# Mutations in a minibinder against a bacterial glyoxalase-family protein

A glutamate sits among aromatic side chains on the strands of this target, a bacterial protein of the glyoxalase/bleomycin resistance protein/dioxygenase superfamily. It hydrogen-bonds to the backbone of a 79-residue minibinder with three helices.

Target sequence: MADQFKEQGAFSWLELSTPDLAGSRAFYSRLFGWKTEPWSGAEDYALIKVGSREVGGMTPLRPGQRKPAGWGAYVTVTDVDATAAKAEELGGKVLVPPTEITRVGRFCVIQDPQGAVITAITYRRP

Starting binder: GDPADEIEDPFIRAAFRSYVDRYGEDSPIVKAMYVEARRADRLQRDLERRYGPAAGDDLTFPHFRVFSLLEALVRAAEQ

The two are predicted to dock like this:
Amino acid sequence: MADQFKEQGAFSWLELSTPDLAGSRAFYSRLFGWKTEPWSGAEDYALIKVGSREVGGMTPLRPGQRKPAGWGAYVTVTDVDATAAKAEELGGKVLVPPTEITRVGRFCVIQDPQGAVITAITYRRP
Amino acid sequence: GDPADEIEDPFIRAAFRSYVDRYGEDSPIVKAMYVEARRADRLQRDLERRYGPAAGDDLTFPHFRVFSLLEALVRAAEQ
């Protein structure tokens, strides 16, 4: 089984920020057949499952969120500190530098030279 | 007062309240979640202060993953 949380360059998560969580769940369930459920019972996060795989989530827009509603992506990297440095060498911008999240790992937020934003993350081994 | 009121971020606060409602204020899960929710809240505020208000927009999944992993660990210990 490929481990999306260990494999360099794999998309590990996709997340929708939406103004209408219930509406988005209904729309994508009908469109793609996705199953969604509250993540650990939390009403503000709907976990997306395809078969037994957890592939992403949906969450309401944050109050005052400045980014438009849409999908964001997380990419697994073996070393987020090295990735951030290389992103700048390649002409990108590091919007949030490598930052530790207890129990999960380290992440950074990168803007490519064309303005698109993606999150890179090194996951803590279980 | 309500411990959740000490959490400034509305999404982290709402997540914590959801766990309180389900497991009870005194449960081991909620006690552990409170510690992590406060840490997540401080991190969220710190990143927004240092890198701008949009810096925290990309943290929702990481915060909820912390809560999910912690819940799984506590439940496993009760078995």

Every structure and binding outcome here is computed, and none is measured. Each candidate is built from and compared with the parent sequence, meaning the best design up to that point.

## Candidate 1: F11K

All told, the F11K variant is predicted to bind much more weakly. Binder Phe11, in helix 1, rests against target Pro60 and Arg62, and with lysine the binder cannot be placed reliably. Lysine probably gives up a flat packing surface while bringing positive charge near the arginine. Phe11 stays.

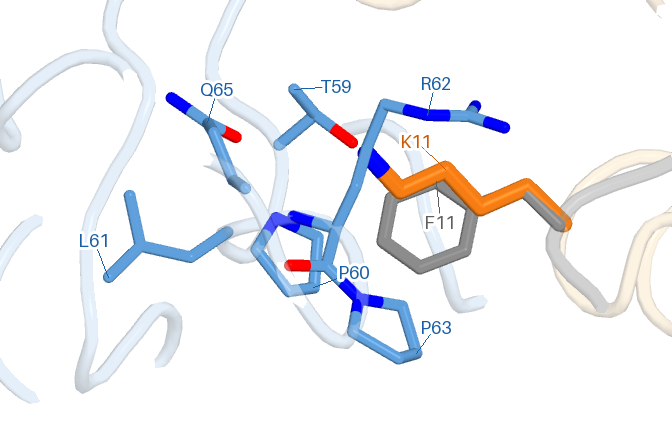
F11K laid onto the parent pose near target Pro60 and Arg62, with the old side chain gray, the new one orange and target residues blue. Here and below, any dashes link polar atoms that lie close in one sampled model; the discussion ignores those that don't recur across predictions.

## Candidate 2: V66N

Flag on V66N: possible large loss of computed affinity. Binder Val66, in helix 3, meets target Val104, and the variant yields no trustworthy complex. An amide likely pays to shed water against this nonpolar patch without finding a hydrogen-bond partner. Val66 stays.

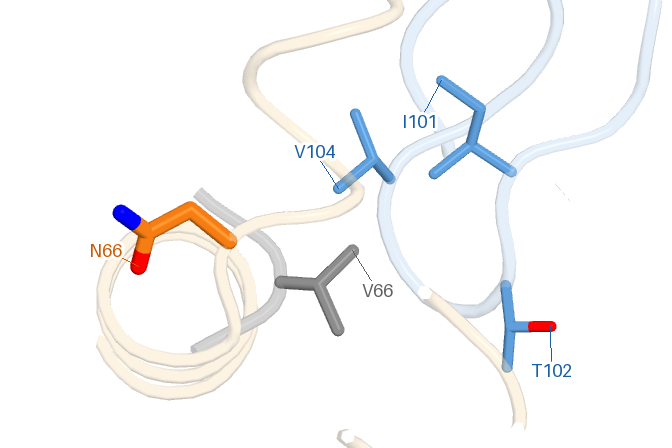
V66N laid onto the parent pose, with target Ile101, Thr102 and Val104.

## Candidate 3: P62L

The P62L variant's modelled grip on the target is tighter than before. Binder Pro62, in helix 3, touches target Tyr74 and Ile101; leucine keeps both and also reaches Phe107. The longer side chain plausibly fills this hydrophobic patch better.

Elsewhere, binder Leu43 gains target Ile101, binder Leu69 gains target Val104, and binder Glu48 forms a salt bridge with target Arg62. Binder Leu47 and Phe61 lose target Thr99 and Tyr123, respectively. P62L enters the parent sequence.

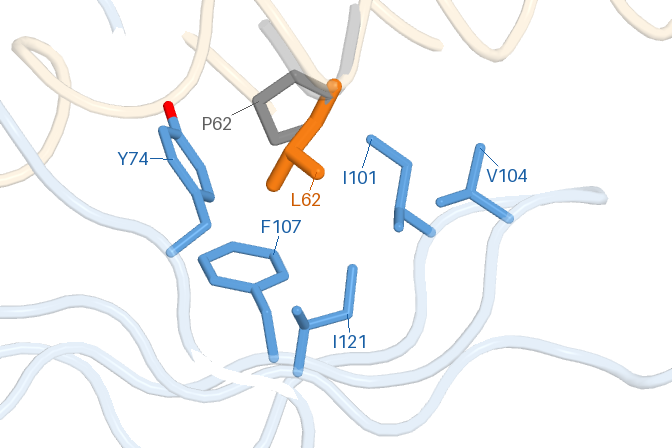
P62L with target Tyr74, Ile101 and Phe107.

## Candidate 4: P10A, F61E and R65E

All told, the variant with P10A, F61E and R65E is expected to bind far more weakly. In the parent sequence, Pro10 of helix 1 touches target Pro63. On helix 3, Phe61 sits among target Trp13, Trp39 and Tyr74, and Arg65 lies against target Phe5 and Val104.

The variant has no dependable binding mode. A carboxylate in the aromatic pocket near target Glu15 is a plausible cause, but the three effects cannot be separated. None is kept.

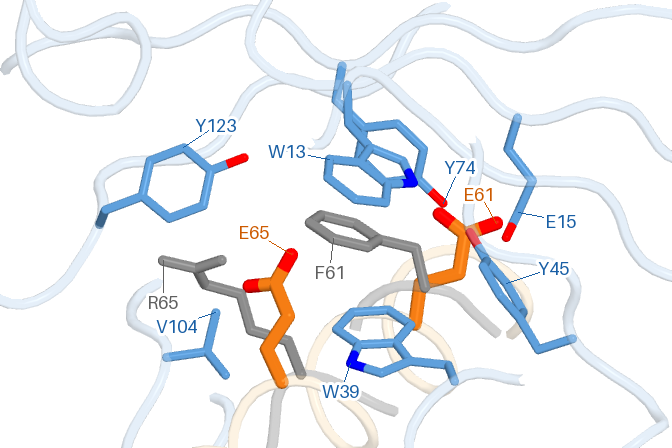
F61E and R65E laid onto the parent pose, with target Trp13, Glu15, Trp39, Tyr74 and Val104.

## Candidate 5: L47N

Flag on L47N: possible large drop in predicted affinity. Binder Leu47, in helix 2, packs against target Val96, whereas asparagine only grazes Val96 and Phe107. Binder Leu43 and Leu69 also lose their hydrophobic contacts, which a new hydrogen bond from binder Asp57 to target Gln65 apparently cannot offset. This surface seems to need nonpolar cover. Leu47 stays.

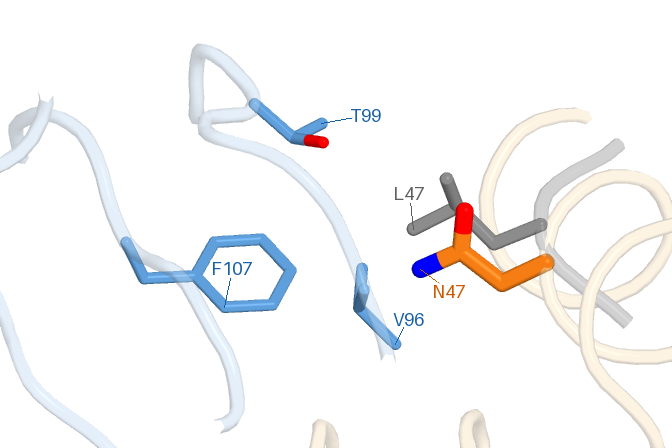
L47N with target Val96, Thr99 and Phe107.

## Candidate 6: P10K, Y19Q and G56Y

With P10K, Y19Q and G56Y, the predicted grip is looser than before. In binder helix 1, Lys10 loses the proline's contact with target Pro63, and Gln19 replaces the tyrosine's hydrogen bond and packing at target Ser40 with a faint touch on Trp39 and Ser40. In helix 3, Tyr56 only brushes target Arg62, as glycine does. Either helix 1 loss could contribute, though neither is isolated. The parent sequence stands.

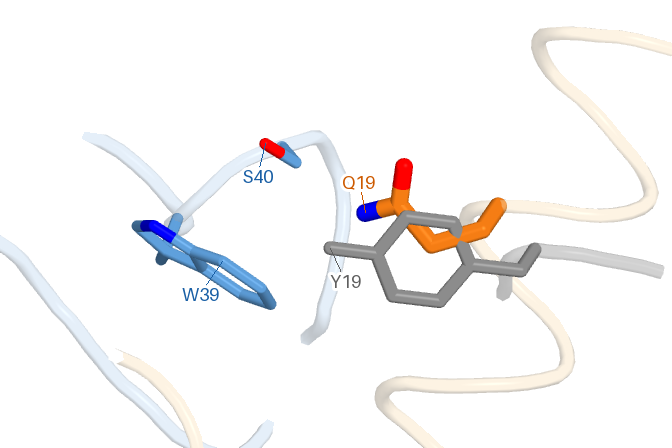
Y19Q with target Trp39 and Ser40.

## Candidate 7: D9P, F11W and A55Y

All told, the D9P, F11W and A55Y variant is computed to bind much more weakly. Binder Asp9, in a loop, normally forms a salt bridge with target Arg62. Binder Phe11 fits against target Asp44, Pro60, Arg62 and Pro63, while Ala55 of helix 3 scarcely reaches target Val96.

The variant's placement is uncertain. Proline removes the charge pair and either larger ring might crowd the interface, so no single mutation takes the blame. All are dropped.

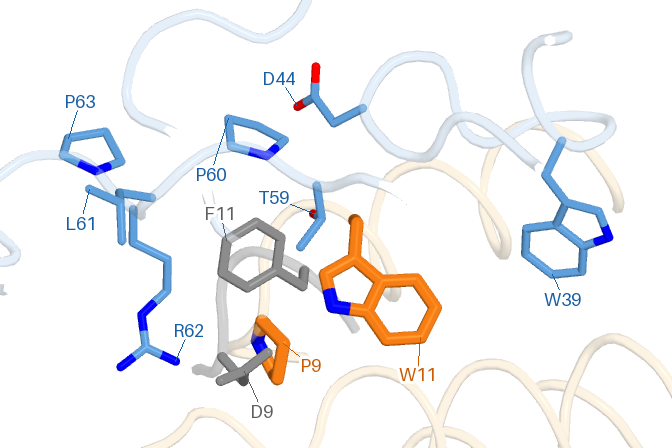
F11W and D9P with target Asp44, Pro60, Arg62 and Pro63.

## Candidate 8: L43Y

Flag on L43Y: possible steep loss of modelled affinity. Binder Leu43, in helix 2, rests on target Ile101. Tyrosine instead meets target Phe107 and hydrogen-bonds to the backbone of Glu100. These contacts do not explain so large a loss, although the rigid ring may fit less well. Leu43 stays.

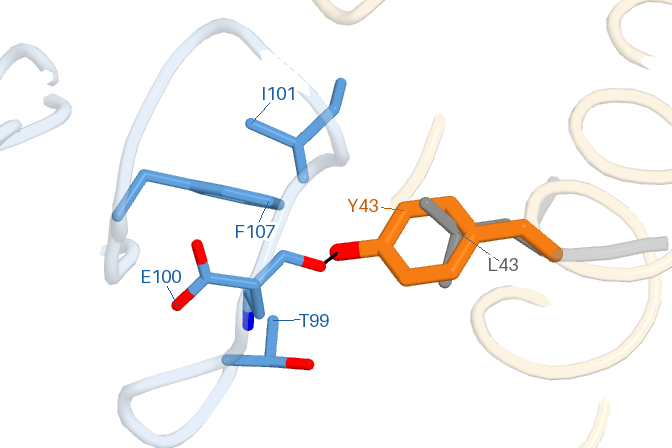
L43Y with target Glu100, Ile101 and Phe107.

## Candidate 9: D57P

The D57P variant's computed grip is looser than before. Binder Asp57, early in helix 3, lies against target Gln65, while proline only skims target Val109, Val117 and Thr119. Despite new contacts elsewhere, binder Asp58 loses its salt bridge to target Lys67, suggesting that proline displaces this stretch of backbone. Asp57 stays.

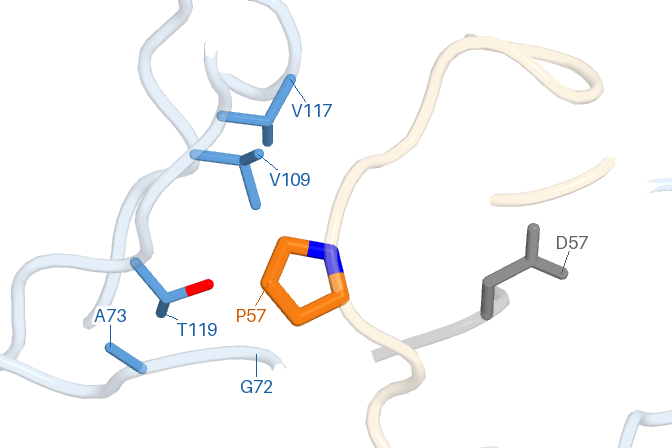
D57P with the old binder laid onto the new pose, near target Val109, Val117 and Thr119.

## Candidate 10: A14S, D58Y and F61Y

All told, the A14S, D58Y and F61Y variant is predicted to bind more strongly. In helix 1, Ser14 turns a marginal contact with target Asp44 into a hydrogen bond. In helix 3, Tyr58 trades the salt bridge for packing against target Lys67, Val109 and Val117, keeping its backbone bond to target Tyr74. Binder Tyr61 retains the aromatic contacts and the backbone bond to target Glu15, and adds a hydrogen bond to target Tyr123.

Nearby, binder Asp57 gains hydrogen bonds with target Arg66 and Lys67, while binder Leu62 loses target Tyr74. Both the added hydroxyls and the cover over the valines may help, but the credit belongs to the set. All three enter the parent sequence.

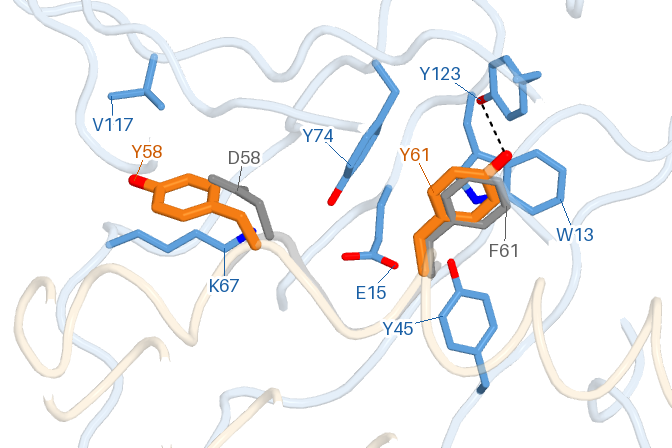
F61Y and D58Y with target Trp13, Glu15, Lys67, Tyr74, Val117 and Tyr123.

## Candidate 11: F64M

Flag on F64M: possibly no change in predicted affinity. At this helix 3 position, both side chains contact target Trp39, Ala42 and Tyr45. Flexible, nonpolar methionine seems able to stand in for the ring. With no clear gain, Phe64 stays.

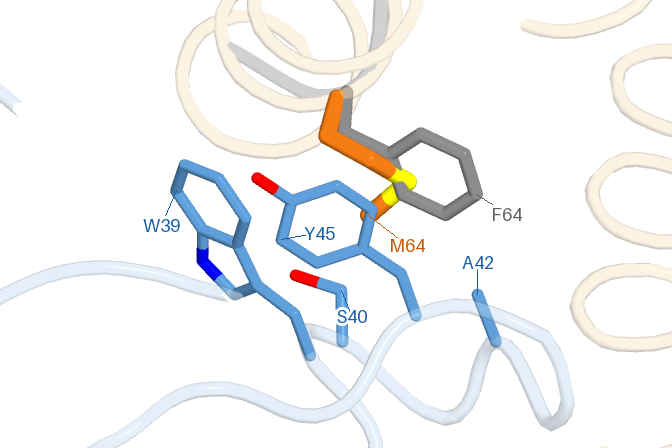
F64M with target Trp39, Ala42 and Tyr45.

## Candidate 12: Y61R

The Y61R variant's expected grip is far looser than before. Binder Tyr61 sits among target Trp13, Trp39 and Tyr74 and bonds to Tyr123; with arginine, no convincing complex emerges. Although target Glu15 offers an opposite charge, burying arginine in this pocket probably costs too much. Tyr61 stays.

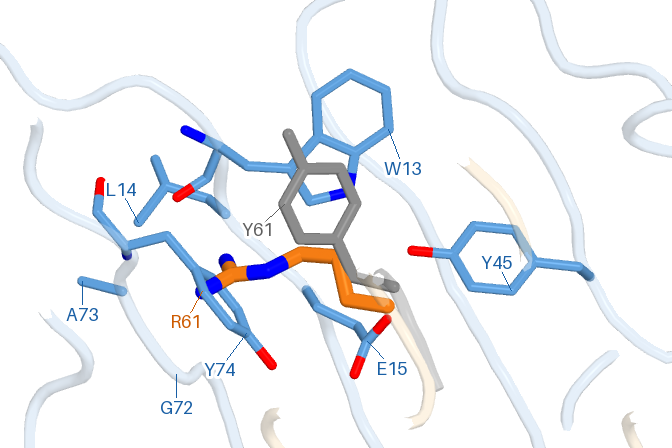
Y61R laid onto the parent pose, with target Trp13, Glu15 and Tyr74.

## Candidate 13: R65P

All told, the R65P variant is modelled as binding much more weakly. Binder Arg65 stretches across target Phe5, Trp39 and Val104, and the variant cannot be positioned with confidence. Proline lacks that reach and has no backbone amide hydrogen, so it may both remove packing and distort helix 3. Arg65 stays.

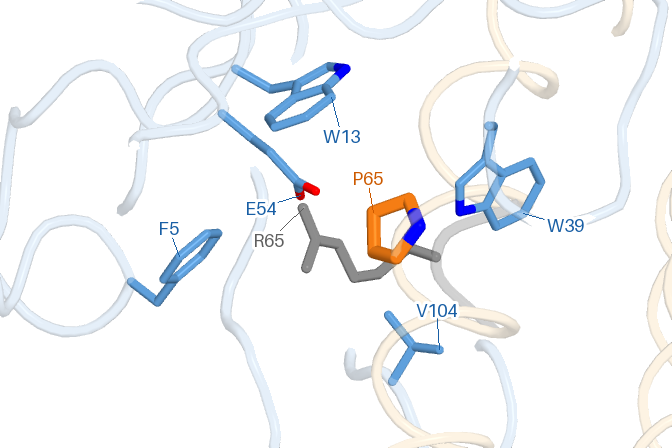
R65P with target Phe5, Trp39 and Val104.

## Candidate 14: D57P on the current parent sequence

Flag on D57P in this background: possible loss of computed affinity. Binder Asp57 now hydrogen-bonds to the backbone of target Arg66 and Lys67, and bonds to Lys67 through its own backbone too. Proline touches target Arg62 and Gln65 but makes none of these bonds, and binder Tyr58 loses target Lys67. In both backgrounds, proline appears to loosen the hold on this target loop. Asp57 stays.

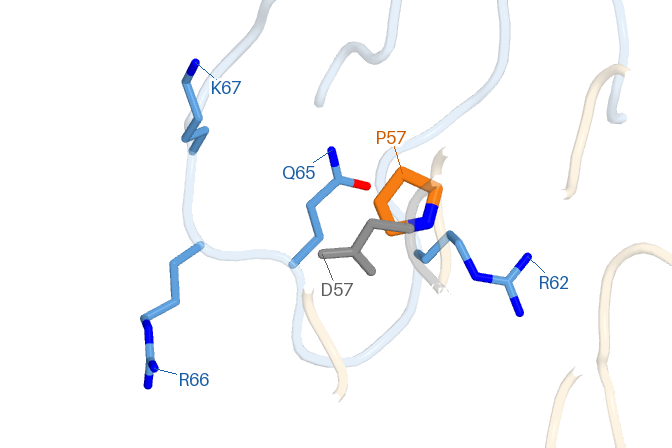
D57P with target Arg62, Gln65, Arg66 and Lys67.

## Candidate 15: Y58D, Y61G and L69A

With Y58D, Y61G and L69A, all in helix 3, the modelled grip is looser than before. Binder Asp58 recovers the salt bridge to target Lys67 but leaves Val109 and Val117. Binder Gly61 keeps only the backbone bond to target Glu15. Binder Ala69 hardly reaches target Arg103, where leucine covers both Arg103 and Val104.

Lost packing is the likely cost, though each share is unknown. The penalty is milder than for Y61R, hinting that the pocket tolerates a vacancy better than a charge. None is kept.

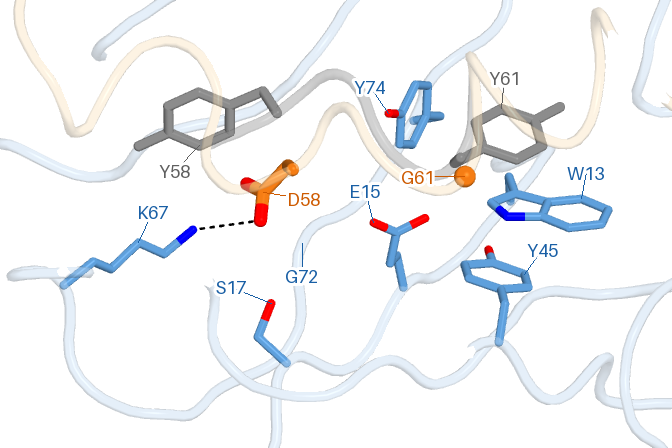
Y61G and Y58D with target Trp13, Glu15, Lys67 and Tyr74.

## Candidate 16: L73E

All told, the L73E variant is expected to bind more strongly. Binder Leu73, late in helix 3, only grazes target Arg103, whereas glutamate lies against it and forms a salt bridge. Charge pairing probably suits this loop arginine better than a nonpolar touch.

Binder Glu36 also gains a hydrogen bond to target Thr102. The gains apparently outweigh binder Arg39 approaching the like charge of target Arg103 and binder Leu62 losing target Ile101. L73E enters the parent sequence.

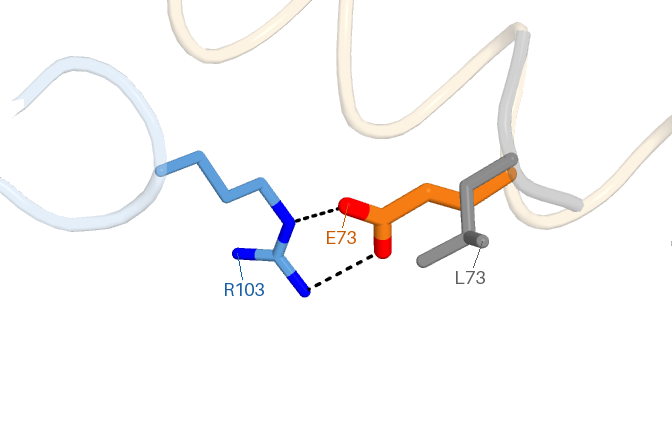
L73E with target Arg103.

## Candidate 17: E48Q

Flag on E48Q: possibly neutral for modelled affinity. Binder Glu48, in helix 2, forms a salt bridge with target Arg62, while glutamine makes no lasting target contact. The bridge seems dispensable, perhaps because binder Asp9 also pairs with that arginine. Glu48 stays.

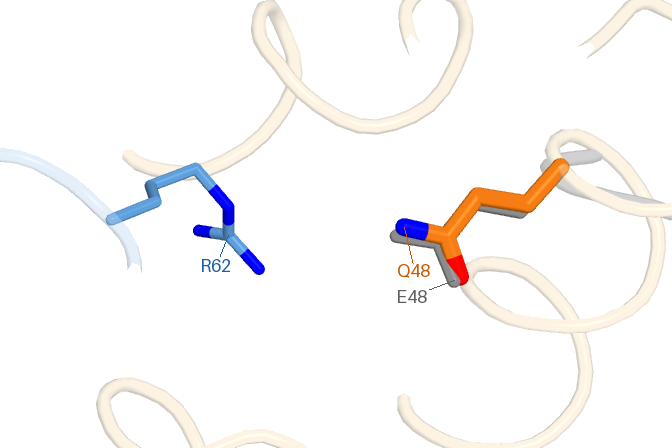
E48Q with target Arg62.

## The resulting design: A14S, D58Y, F61Y, P62L and L73E

Candidate 16 is the best overall. It is predicted to bind far more strongly than the starting binder, and its interface is modelled with confidence.

Final sequence: GDPADEIEDPFIRSAFRSYVDRYGEDSPIVKAMYVEARRADRLQRDLERRYGPAAGDYLTYLHFRVFSLLEAEVRAAEQ

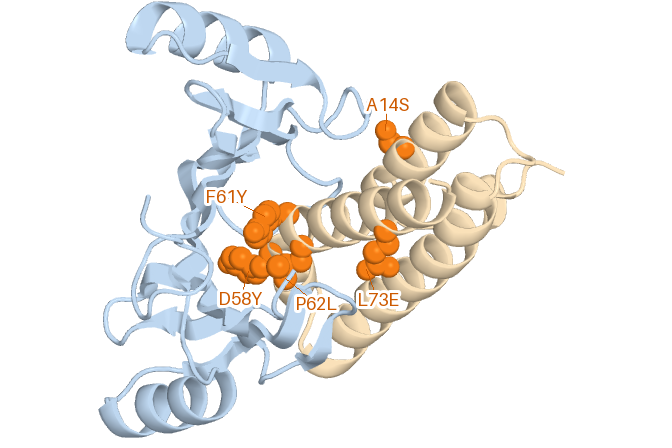
The whole final complex, with the target pale blue, the binder pale orange and side chains that differ from the start as orange spheres.

## What this target wants from a binder

The predictions favor an interface centred on binder helix 3. They prefer an uncharged aromatic residue at position 61, among target Trp13, Trp39 and Tyr74, with its backbone bonded to target Glu15. Around it they favor leucine over proline at 62, nonpolar valine at 66 and the long arginine at 65, while 64 accepts phenylalanine or methionine. Binder Ser14, Tyr58 and Tyr61 are favored as a group.

On the other helices, the preferred supports are hydrophobic: Phe11 against target Pro60 and Arg62, and leucines at 43 and 47 against target Ile101 and Val96. At the target's loops, the predictions favor binder Asp57 beside the backbone of target Arg66 and Lys67, and binder Glu73 opposite target Arg103. The charge at binder position 48 appears optional.

They disfavor positive charge at binder positions 11 and 61, asparagine at 47 and 66, tyrosine at 43, and proline at 57 and 65.